The target is a zinc finger DksA/TraR C4-type domain-containing protein from Nitrospirota: MTKRVRLREELSRQRTSLLTEWNFSLVPPSERACYADPADQASNDFEQDLAIQVRTRMIARLKRIERALQLTQTKSYGCCRRCRKAIPYARLTVQPDTLFCVSCLARMERKHYRH

The starting design is a 94-residue minibinder: MSEEEREERRRKLRELERVMDELSRAVREGASFEKIKRLLIEALEIMISMTSDAFRELAQNLLRAAKAKGISAATLRNLISHAELLFDLLKSEQ

The predicted pose of the binder on its target:
């Protein structure tokens, strides 16, 4: 199985996992089985804010996975979208939805890349 | 995507924005459960008509839940929160 096929299969598995989590989250906590992270000591505002943040991160990750899956159908997968350099396979095995190399991601997080 | 497709998407996004604004107002003003549910369903149908792939699947699952019989007010509010997140993401794709 080629590296691209392995990474595409891992992306598809992660997509399915996120969709399953989405479907589970549509049921209010009072109507589901308890799972690993109940915010049983948090205030109403804090619990609502955490839930929104978790869902926001899940959707952002799903968007990255969809983009990565589209790219696997072309020759563009594994190329940094900012600098066009190849993203190392080791990095793709850990985070197959990454769209940027480590250098560009760090630069974007600092807002100022220049000396 | 063709320019005609982009224009159609922008048109649907404006329609969606109007429905989402009406939904938000209805919730704030304490409108009936049935009116709020109707607005949510309308918004989700627009989202489905303008999306594909996993995004469409998210919206379709949300619509199915909104149409289920006997949903509670807590469930309806939870579904609205999910719809608001999808709307924010659709806006960010412009």
């Amino acid at each position: 199985m080629t590296k691209r096929v392995r990474l595409r299969e891992e992306l598809s598995r992660q997509r399915t996992s996120l969709l399953t989590e989405w479907n589970f989250s549509l049921v209010p906590p009072s109507e589901r089985a308890c799972y690993a992270d109940p915010a049983d000591q948090a205030s109403n505002d804090f619990e609502q804010d955490l839930a929104i943040q978790v869902r926001t991160r899940m959707i952002a990750r799903l968007k990255r996975i969809e983009r990565a899956l589209q790219l696997t159908q072309t020759k563009s997968y594994g190329c940094c979208r900012r600098c066009r350099k190849a993203i190392p396979y080791a990095r793709l095995t850990v985070q197959p939805d990454t769209l940027f190399c480590v250098s560009c991601l760090a630069r974007m997080e600092r807002k100022h890349y220049r000396h | 995507m063709s320019e005609e497709e982009r224009e159609e998407r922008r048109r649907k996004l404006r329609e969606l924005e109007r429905v989402m604004d009406e939904l938000s107002r209805a919730v704030r003003e304490g409108a009936s459960f049935e009116k709020i549910k109707r607005l949510l369903i309308e918004a989700l149908e627009i989202m489905i008509s303008m999306t594909s792939d996993a995004f469409r699947e998210l919206a379709q699952n949300l619509l199915r839940a909104a149409k289920a019989k006997g949903i509670s007010a807590a469930t309806l509010r939870n579904l609205i929160s999910h719809a608001e997140l999808l709307f924010d993401l659709l806006k960010s794709e412009q």

The site is mostly helical. Target Leu19, Trp22, Leu26, Ile59 and Leu62 form a hydrophobic patch, accompanied by polar Asn23 and Ser25 and charged Arg15, Glu31, Arg55, Lys63 and Glu66. The binder meets it mainly with helices 3 and 4.

All structures here are predictions, and every effect on binding is computed from them, not measured. Each step modifies the baseline, the best design so far.

The first step is Ser81Asp, at a helix 4 serine that hydrogen-bonds to target Arg55. Predicted binding is greatly reduced. Aspartate might be expected to pair with arginine, but it finds no lasting partner. The binder shifts, and its Ala54 leaves target Leu62 and Glu66.

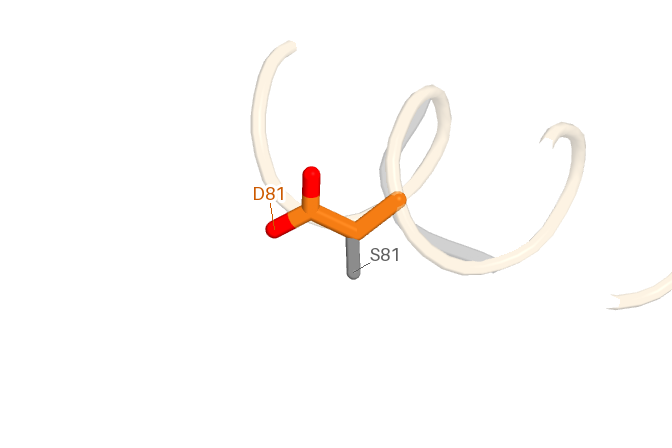
Ser81Asp, with the old binder laid onto the new pose, the old side chain gray and the new one orange; target residues, blue in close-ups, are too distant to draw here. Throughout, dashed lines are the polar contacts of just the one model drawn; the text follows the consensus of the predictions, so the two can differ.

Next come Leu58Val, Ala65His, Asn78Asp and Leu86Met. Binder Leu58 lies against target Leu19, Trp22 and Leu62, while Ala65 grazes target Leu26. Binder Asn78 hydrogen-bonds to the target backbone at Ser25 and Leu26, and Leu86 touches target Trp22. Predicted binding is essentially unchanged, so the baseline stays. In a shifted pose, Val58 meets target Trp22 and Asn23, His65 reaches Pro28, Asp78 forms a salt bridge with Arg55, and Met86 keeps Trp22. Gains and losses may cancel.

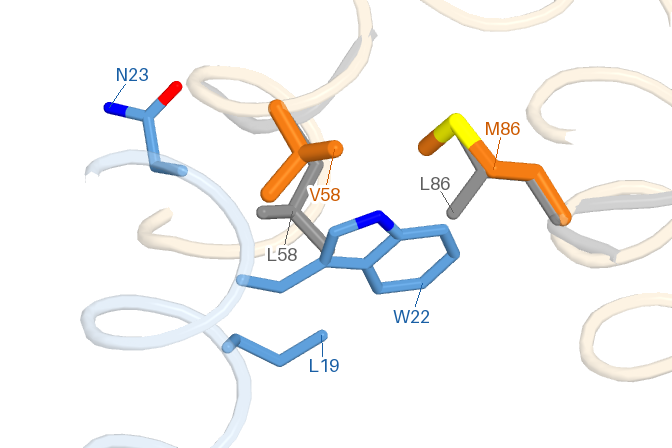
Leu58Val and Leu86Met with target Leu19, Trp22 and Asn23, the old binder laid onto the new pose.

His82Pro replaces a helix 4 histidine that nestles among target Trp22, Ser25, Leu26 and Arg55, hydrogen-bonding to the serine and arginine. The predicted effect is strongly negative, and the binder cannot be placed reliably. Proline lacks the histidine's hydrogen-bonding groups and probably distorts the helix too.

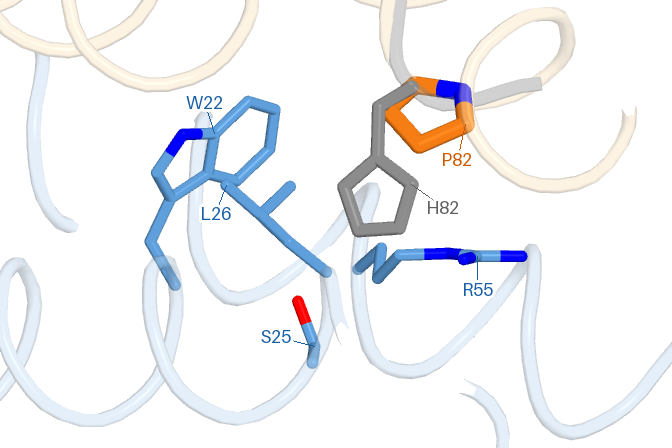
His82Pro laid onto the earlier pose, with target Trp22, Ser25, Leu26 and Arg55.

Ser72His, Leu79Ala, Ser81Phe and Leu86Tyr arrive together. The loop residue Ser72 brushes target Glu31, and the other three contact target Leu26, Arg55 and Trp22, respectively. The combination is computed to be highly unfavorable, with no dependable pose. Lost leucine packing or crowding by new rings could be responsible.

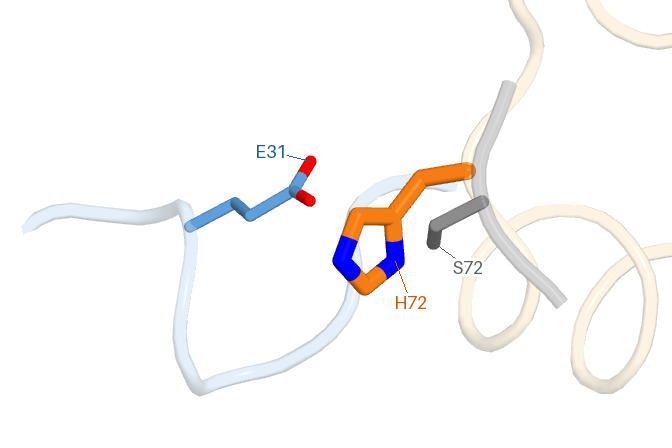
Ser72His laid onto the earlier pose, with target Glu31.

Another step combines Ala54Lys, Leu62Phe, Leu85Phe and Leu86Asn. Binder Ala54 rests on target Leu62 and Glu66, while the binder's own Leu62 just reaches target Trp22 and Leu26. On helix 4, Leu85 touches target Arg55 and Ile59, and Leu86 touches target Trp22. Predicted binding is sharply reduced, leaving the binder's placement uncertain. Three larger side chains may overfill the interface, though none can be blamed individually.

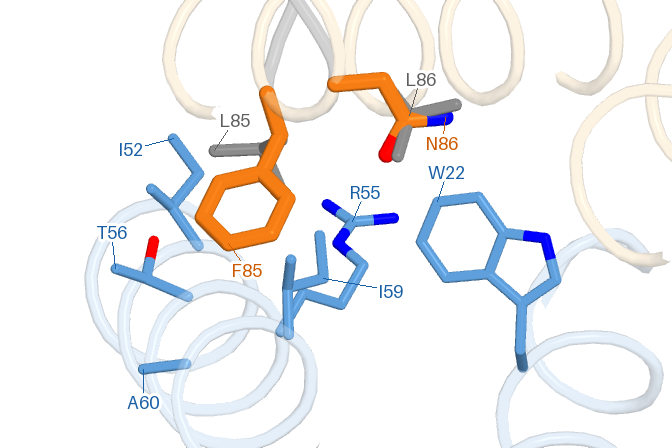
Leu85Phe and Leu86Asn laid onto the earlier pose, with target residues including Trp22, Arg55 and Ile59.

Leu62Met changes only that helix 3 leucine at the fringe of target Trp22 and Leu26. Predicted binding is improved, and this becomes the baseline. Methionine now sits against both residues, probably because its flexible, unbranched chain reaches where leucine cannot. The gain comes despite some losses, including the contact between binder Leu86 and target Trp22.

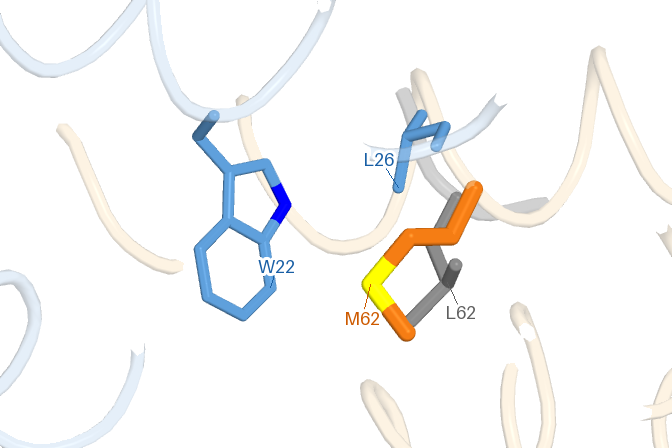
Leu62Met with target Trp22 and Leu26.

One helical turn away, Leu58Ile alters the residue lying on target Leu19, Trp22 and Leu62. The predicted effect is large and negative. Isoleucine trades target Leu62 for Asn23, and binder Ala54 moves from target Leu62 and Glu66 to Leu19. Branching nearer the backbone may fit poorly in this design, but similar rearrangements accompanied Leu58Val without a net cost, so the contacts do not fully explain it.

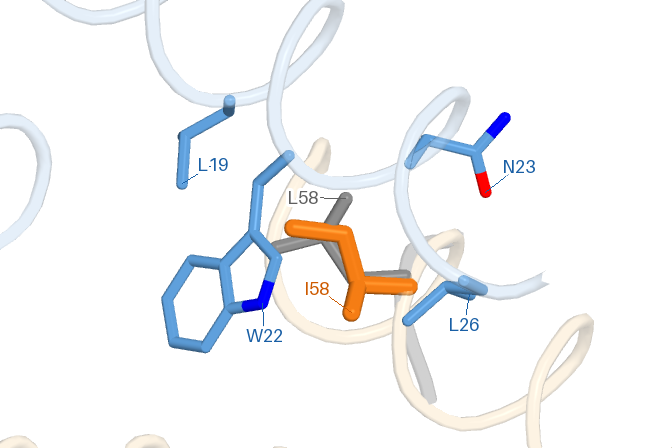
Leu58Ile with target Leu19, Trp22, Asn23 and Leu26, the old binder laid onto the new pose.

The following step makes Leu58Tyr, Ala74Trp, Ser81Thr and Ser92Val. Binder Leu58 occupies the hydrophobic patch and Ser81 bonds to target Arg55. Binder Ala74 skims target Pro28 and Glu31, as Ser92 does target Lys63. Predicted binding is greatly reduced, and no trustworthy pose emerges. Tyrosine may be too bulky for the patch, although its effect is not isolated.

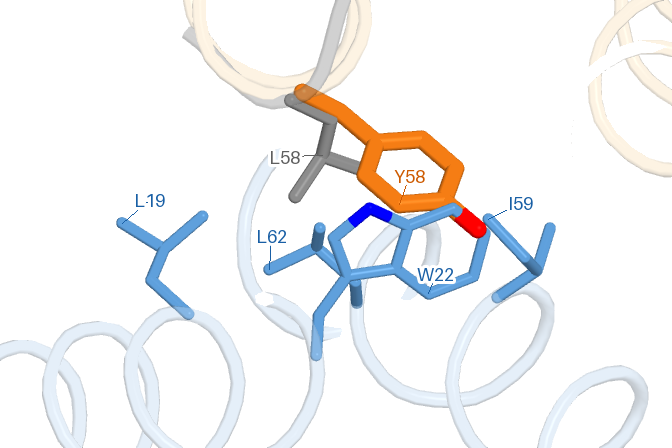
Leu58Tyr laid onto the earlier pose, with target Leu19, Trp22, Ile59 and Leu62.

Leu89Phe enlarges a helix 4 residue that leans on target Ile59 and Lys63. The substitution is computed to be favorable and joins Met62 in the baseline. Phenylalanine keeps both partners, plausibly covering more of the isoleucine and the lysine's hydrocarbon stem. Binder Thr75 also meets target Pro28, and binder Glu93 regains a salt bridge to Lys63 seen in the starting design.

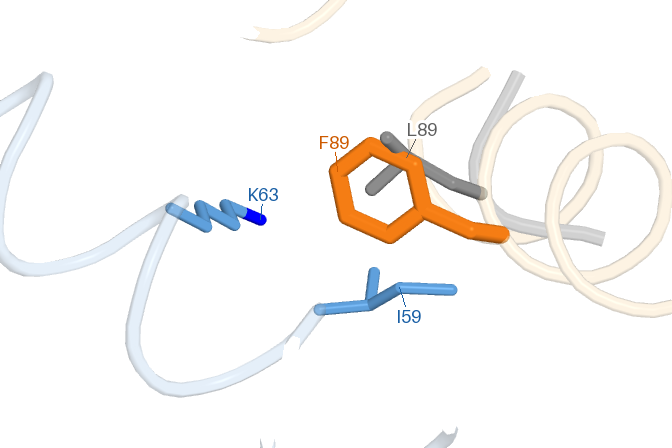
Leu89Phe with target Ile59 and Lys63.

Thr51Ala changes a binder loop residue with no persistent target contact. The predicted effect is neutral, and the baseline keeps threonine. Alanine makes no regular contact either. The salt bridge from binder Glu93 to target Lys63 disappears at little apparent cost.

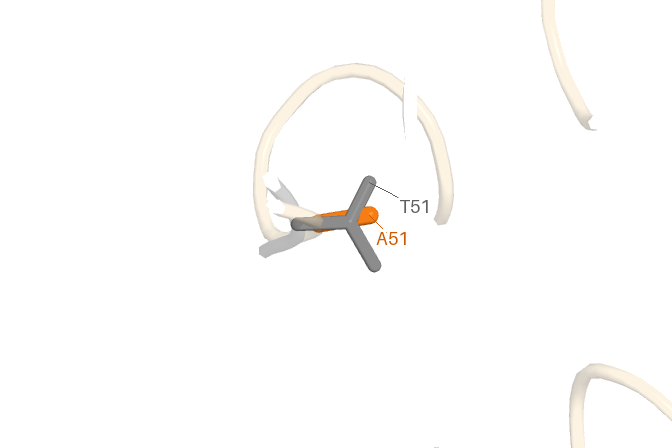
Thr51Ala, with no target residue near enough to draw.

Leu58Ile now returns with Phe89 present, the old leucine still touching target Leu19, Trp22 and Leu62. Predicted binding is about unchanged, and leucine stays. This time isoleucine retains all three partners, though binder Thr75 loses target Pro28. Since Phe89 is the only sequence difference from the earlier attempt, it may steady the binder enough to accommodate the altered branching.

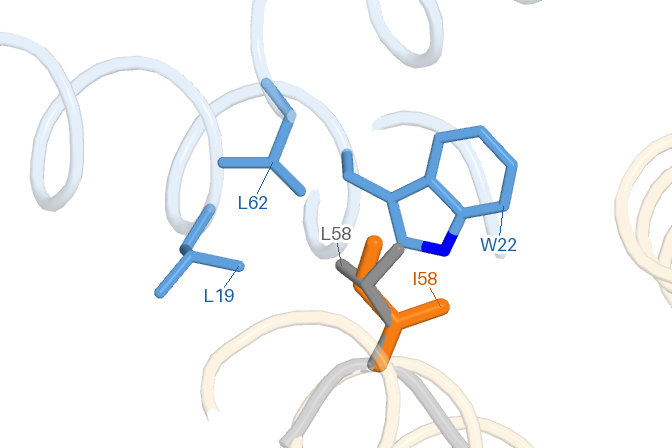
Leu58Ile with target Leu19, Trp22 and Leu62.

Ala74Lys lengthens a helix 4 residue that only grazes target Pro28. The step is computed to be neutral and is not kept. Lysine rests against the proline but forms no salt bridge with nearby target Glu31. A flexible side chain at the edge of the site probably adds little.

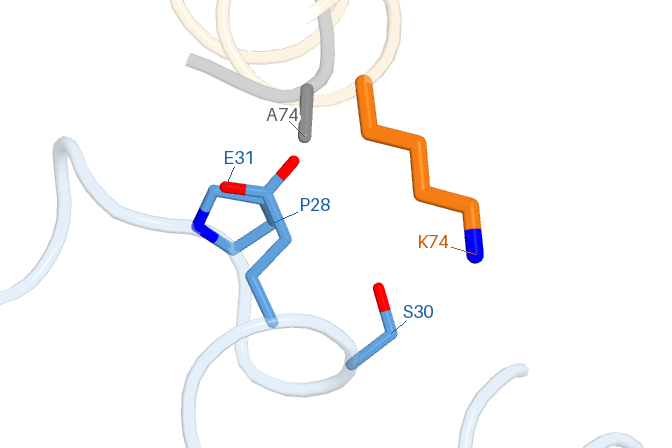
Ala74Lys with target Pro28, Ser30 and Glu31.

At the other end of that helix, Glu93Ile replaces the glutamate paired with target Lys63. Predicted binding is reduced. Isoleucine contacts target Glu66 instead, and the pose shifts, taking binder Ala54 toward target Leu19. The charge pair may help align the binder, but its harmless loss with Thr51Ala suggests it is not the whole explanation.

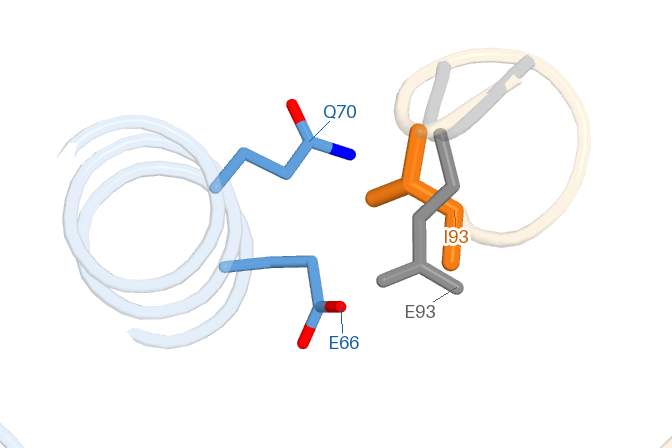
Glu93Ile with target Glu66 and Gln70, the old binder laid onto the new pose.

Phe55Gly, Thr75Val, Ser81Asn and Leu86Ile follow. Binder Phe55, on helix 3, now covers target Ile59, Leu62 and Lys63. Thr75 touches target Pro28, Ser81 bonds to target Arg55, and Leu86 brushes target Ile59. The predicted effect is strongly negative. Val75 adds target Glu31 and Ile86 reaches target Trp22, but Gly55 and Asn81 hold no stable contacts. Exchanging a well-packed ring for helix-weakening glycine is a likely contributor.

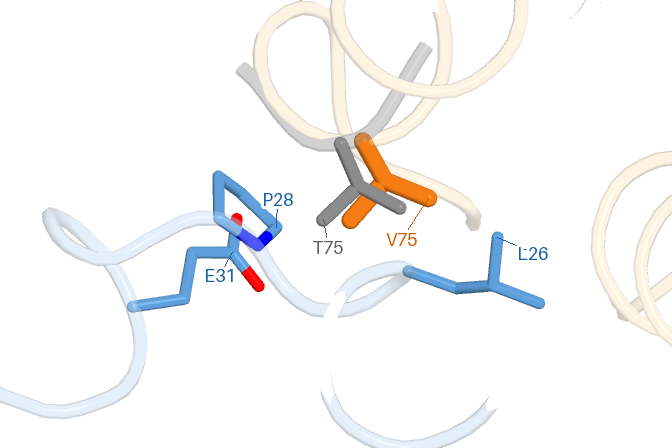
Thr75Val with target Leu26, Pro28 and Glu31.

The next set is Phe55Leu, Asn61Ser, Leu85Phe and Glu93Asn. Besides the same ring, it alters binder Asn61, which hydrogen-bonds to target Asn23, Leu85, now against target Ile52 and Arg55, and the partner of target Lys63. It is computed to be unfavorable. Ser61 bonds to target Trp22 and Asn23, and Phe85 spreads over target Trp22, Arg55, Thr56 and Ile59. However, Leu55 and Asn93 scarcely reach the target, and those losses may outweigh the gains.

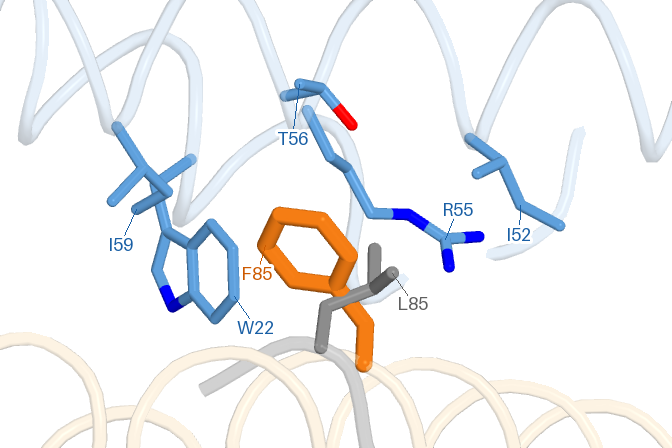
Leu85Phe with target Trp22, Ile52, Arg55, Thr56 and Ile59.

Leu58Met, Leu79Ile, His82Lys and Leu85Asp change the binder leucine in the hydrophobic patch, another on target Leu26, and two neighbors of target Arg55. Predicted binding is reduced. Met58 keeps its partners and Asp85 forms a salt bridge with Arg55, but Ile79 nearly loses Leu26, and Lys82 puts a positive charge beside the arginine. Repulsion and looser packing could both matter.

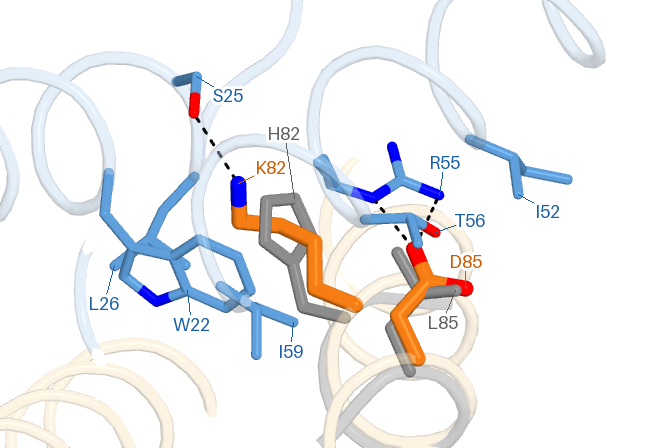
His82Lys and Leu85Asp with target residues including Trp22, Ser25, Leu26 and Arg55.

Arg9Phe, Asp53Gly, Ser81Ala and Leu85Thr are tried together. Binder Arg9, on helix 1, has no regular target partner, and the loop residue Asp53 lies near target Glu66. Ser81 bonds to target Arg55, while Leu85 touches that arginine and target Ile52. The predicted effect is positive, and all four enter the baseline.

Gly53 removes a negative charge near the glutamate, and Thr85 both touches and hydrogen-bonds to Arg55. Binder positions 81 and 82 give up their bonds to that arginine, and Phe9 remains without a partner. Reduced repulsion and the replacement hydrogen bond are plausible reasons, but no substitution can be credited alone.

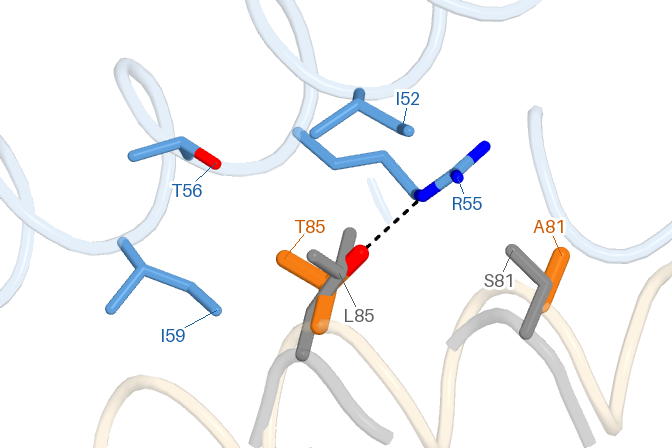
Leu85Thr and Ser81Ala with target Ile52, Arg55, Thr56 and Ile59.

Ala54Leu, Phe55Thr, Leu58Met and Leu86Arg alter three helix 3 residues that all touch target Leu62, plus a helix 4 residue that skims target Ile59. Predicted binding is sharply reduced. Leu54 adds target Arg15 and Leu19, and Arg86 lies along target Trp22 and Ile59, but Thr55 retains only target Lys63 and Met58 loses Leu19. Removing the ring while bringing charge to a hydrophobic surface may explain the drop.

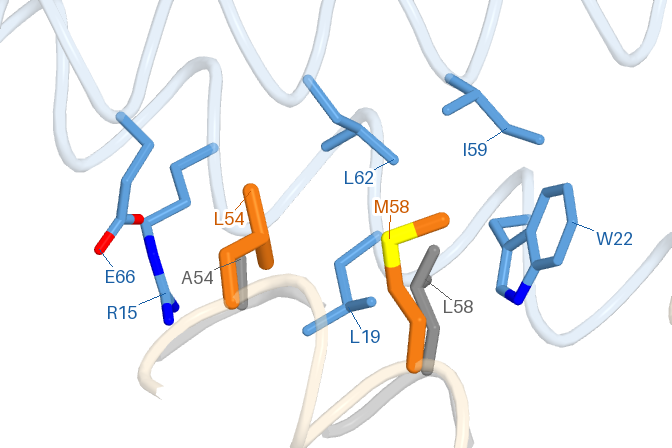
Ala54Leu and Leu58Met with target Arg15, Leu19, Trp22, Ile59, Leu62 and Glu66.

Leu58Trp exchanges the leucine among target Leu19, Trp22 and Leu62 for an aromatic side chain. It is computed to be highly unfavorable. The new ring contacts target Trp22 and Ile59 but neither leucine, and binder Met62 and His82 both lose their hold on Trp22. Its bulk probably pries those neighbors away.

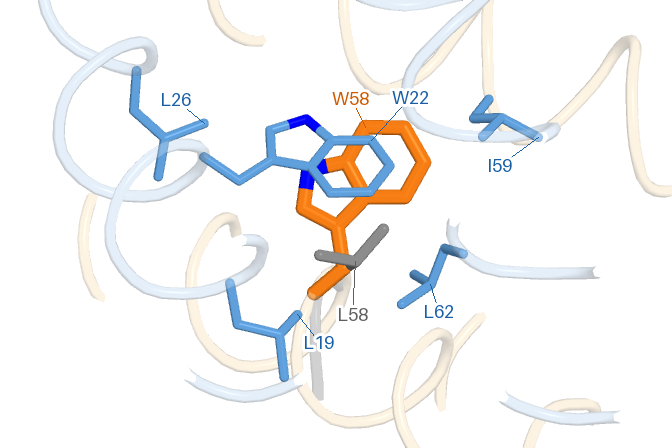
Leu58Trp with target Leu19, Trp22, Leu26, Ile59 and Leu62.

The best design overall carries Arg9Phe, Asp53Gly, Leu62Met, Ser81Ala, Leu85Thr and Leu89Phe. Its predicted binding is greatly improved over the start, and its interface is modelled with confidence.

Its sequence is: MSEEEREEFRRKLRELERVMDELSRAVREGASFEKIKRLLIEALEIMISMTSGAFRELAQNMLRAAKAKGISAATLRNLIAHAETLFDFLKSEQ

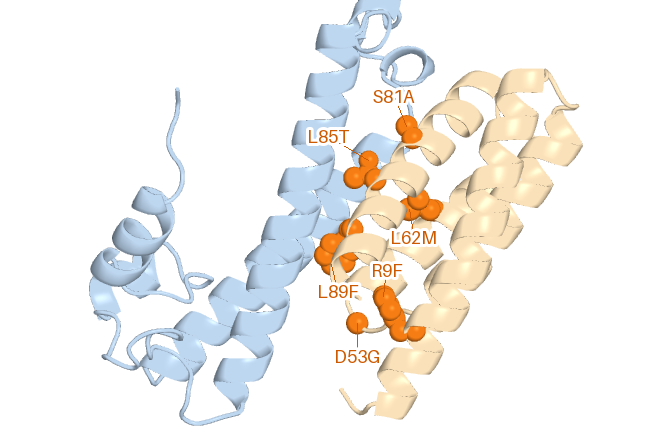
The whole final complex, with the target pale blue, the binder pale orange and side chains that differ from the start as orange spheres.

Against this target, the predictions favor closely fitted hydrophobic side chains. On binder helix 3, that means leucine at 58 among target Leu19, Trp22 and Leu62, flexible methionine at 62 against target Trp22 and Leu26, and probably small alanine at 54. Phenylalanines at binder 55 and 89 cover target Ile59 and Lys63, while binder Leu79 covers target Leu26. Only Met62 and Phe89 show predicted gains as single substitutions.

Around that core, the favored design supplies polar partners. Binder His82 touches target Trp22 and bonds to Ser25, and binder Asn78 bonds to the neighboring target backbone. Binder Asn61 and Thr85 bond to target Asn23 and Arg55, and binder Ser72 and Thr75 to target Glu31. Glutamates at binder 57 and 93 pair with target Arg15 and Lys63.

The predictions argue against large rings at binder 58, aspartate at 81, proline at 82 and isoleucine at 93. More tentatively, since the evidence comes from combined substitutions, they favor keeping the ring at binder 55 and avoiding like charges beside target Arg55 and Glu66.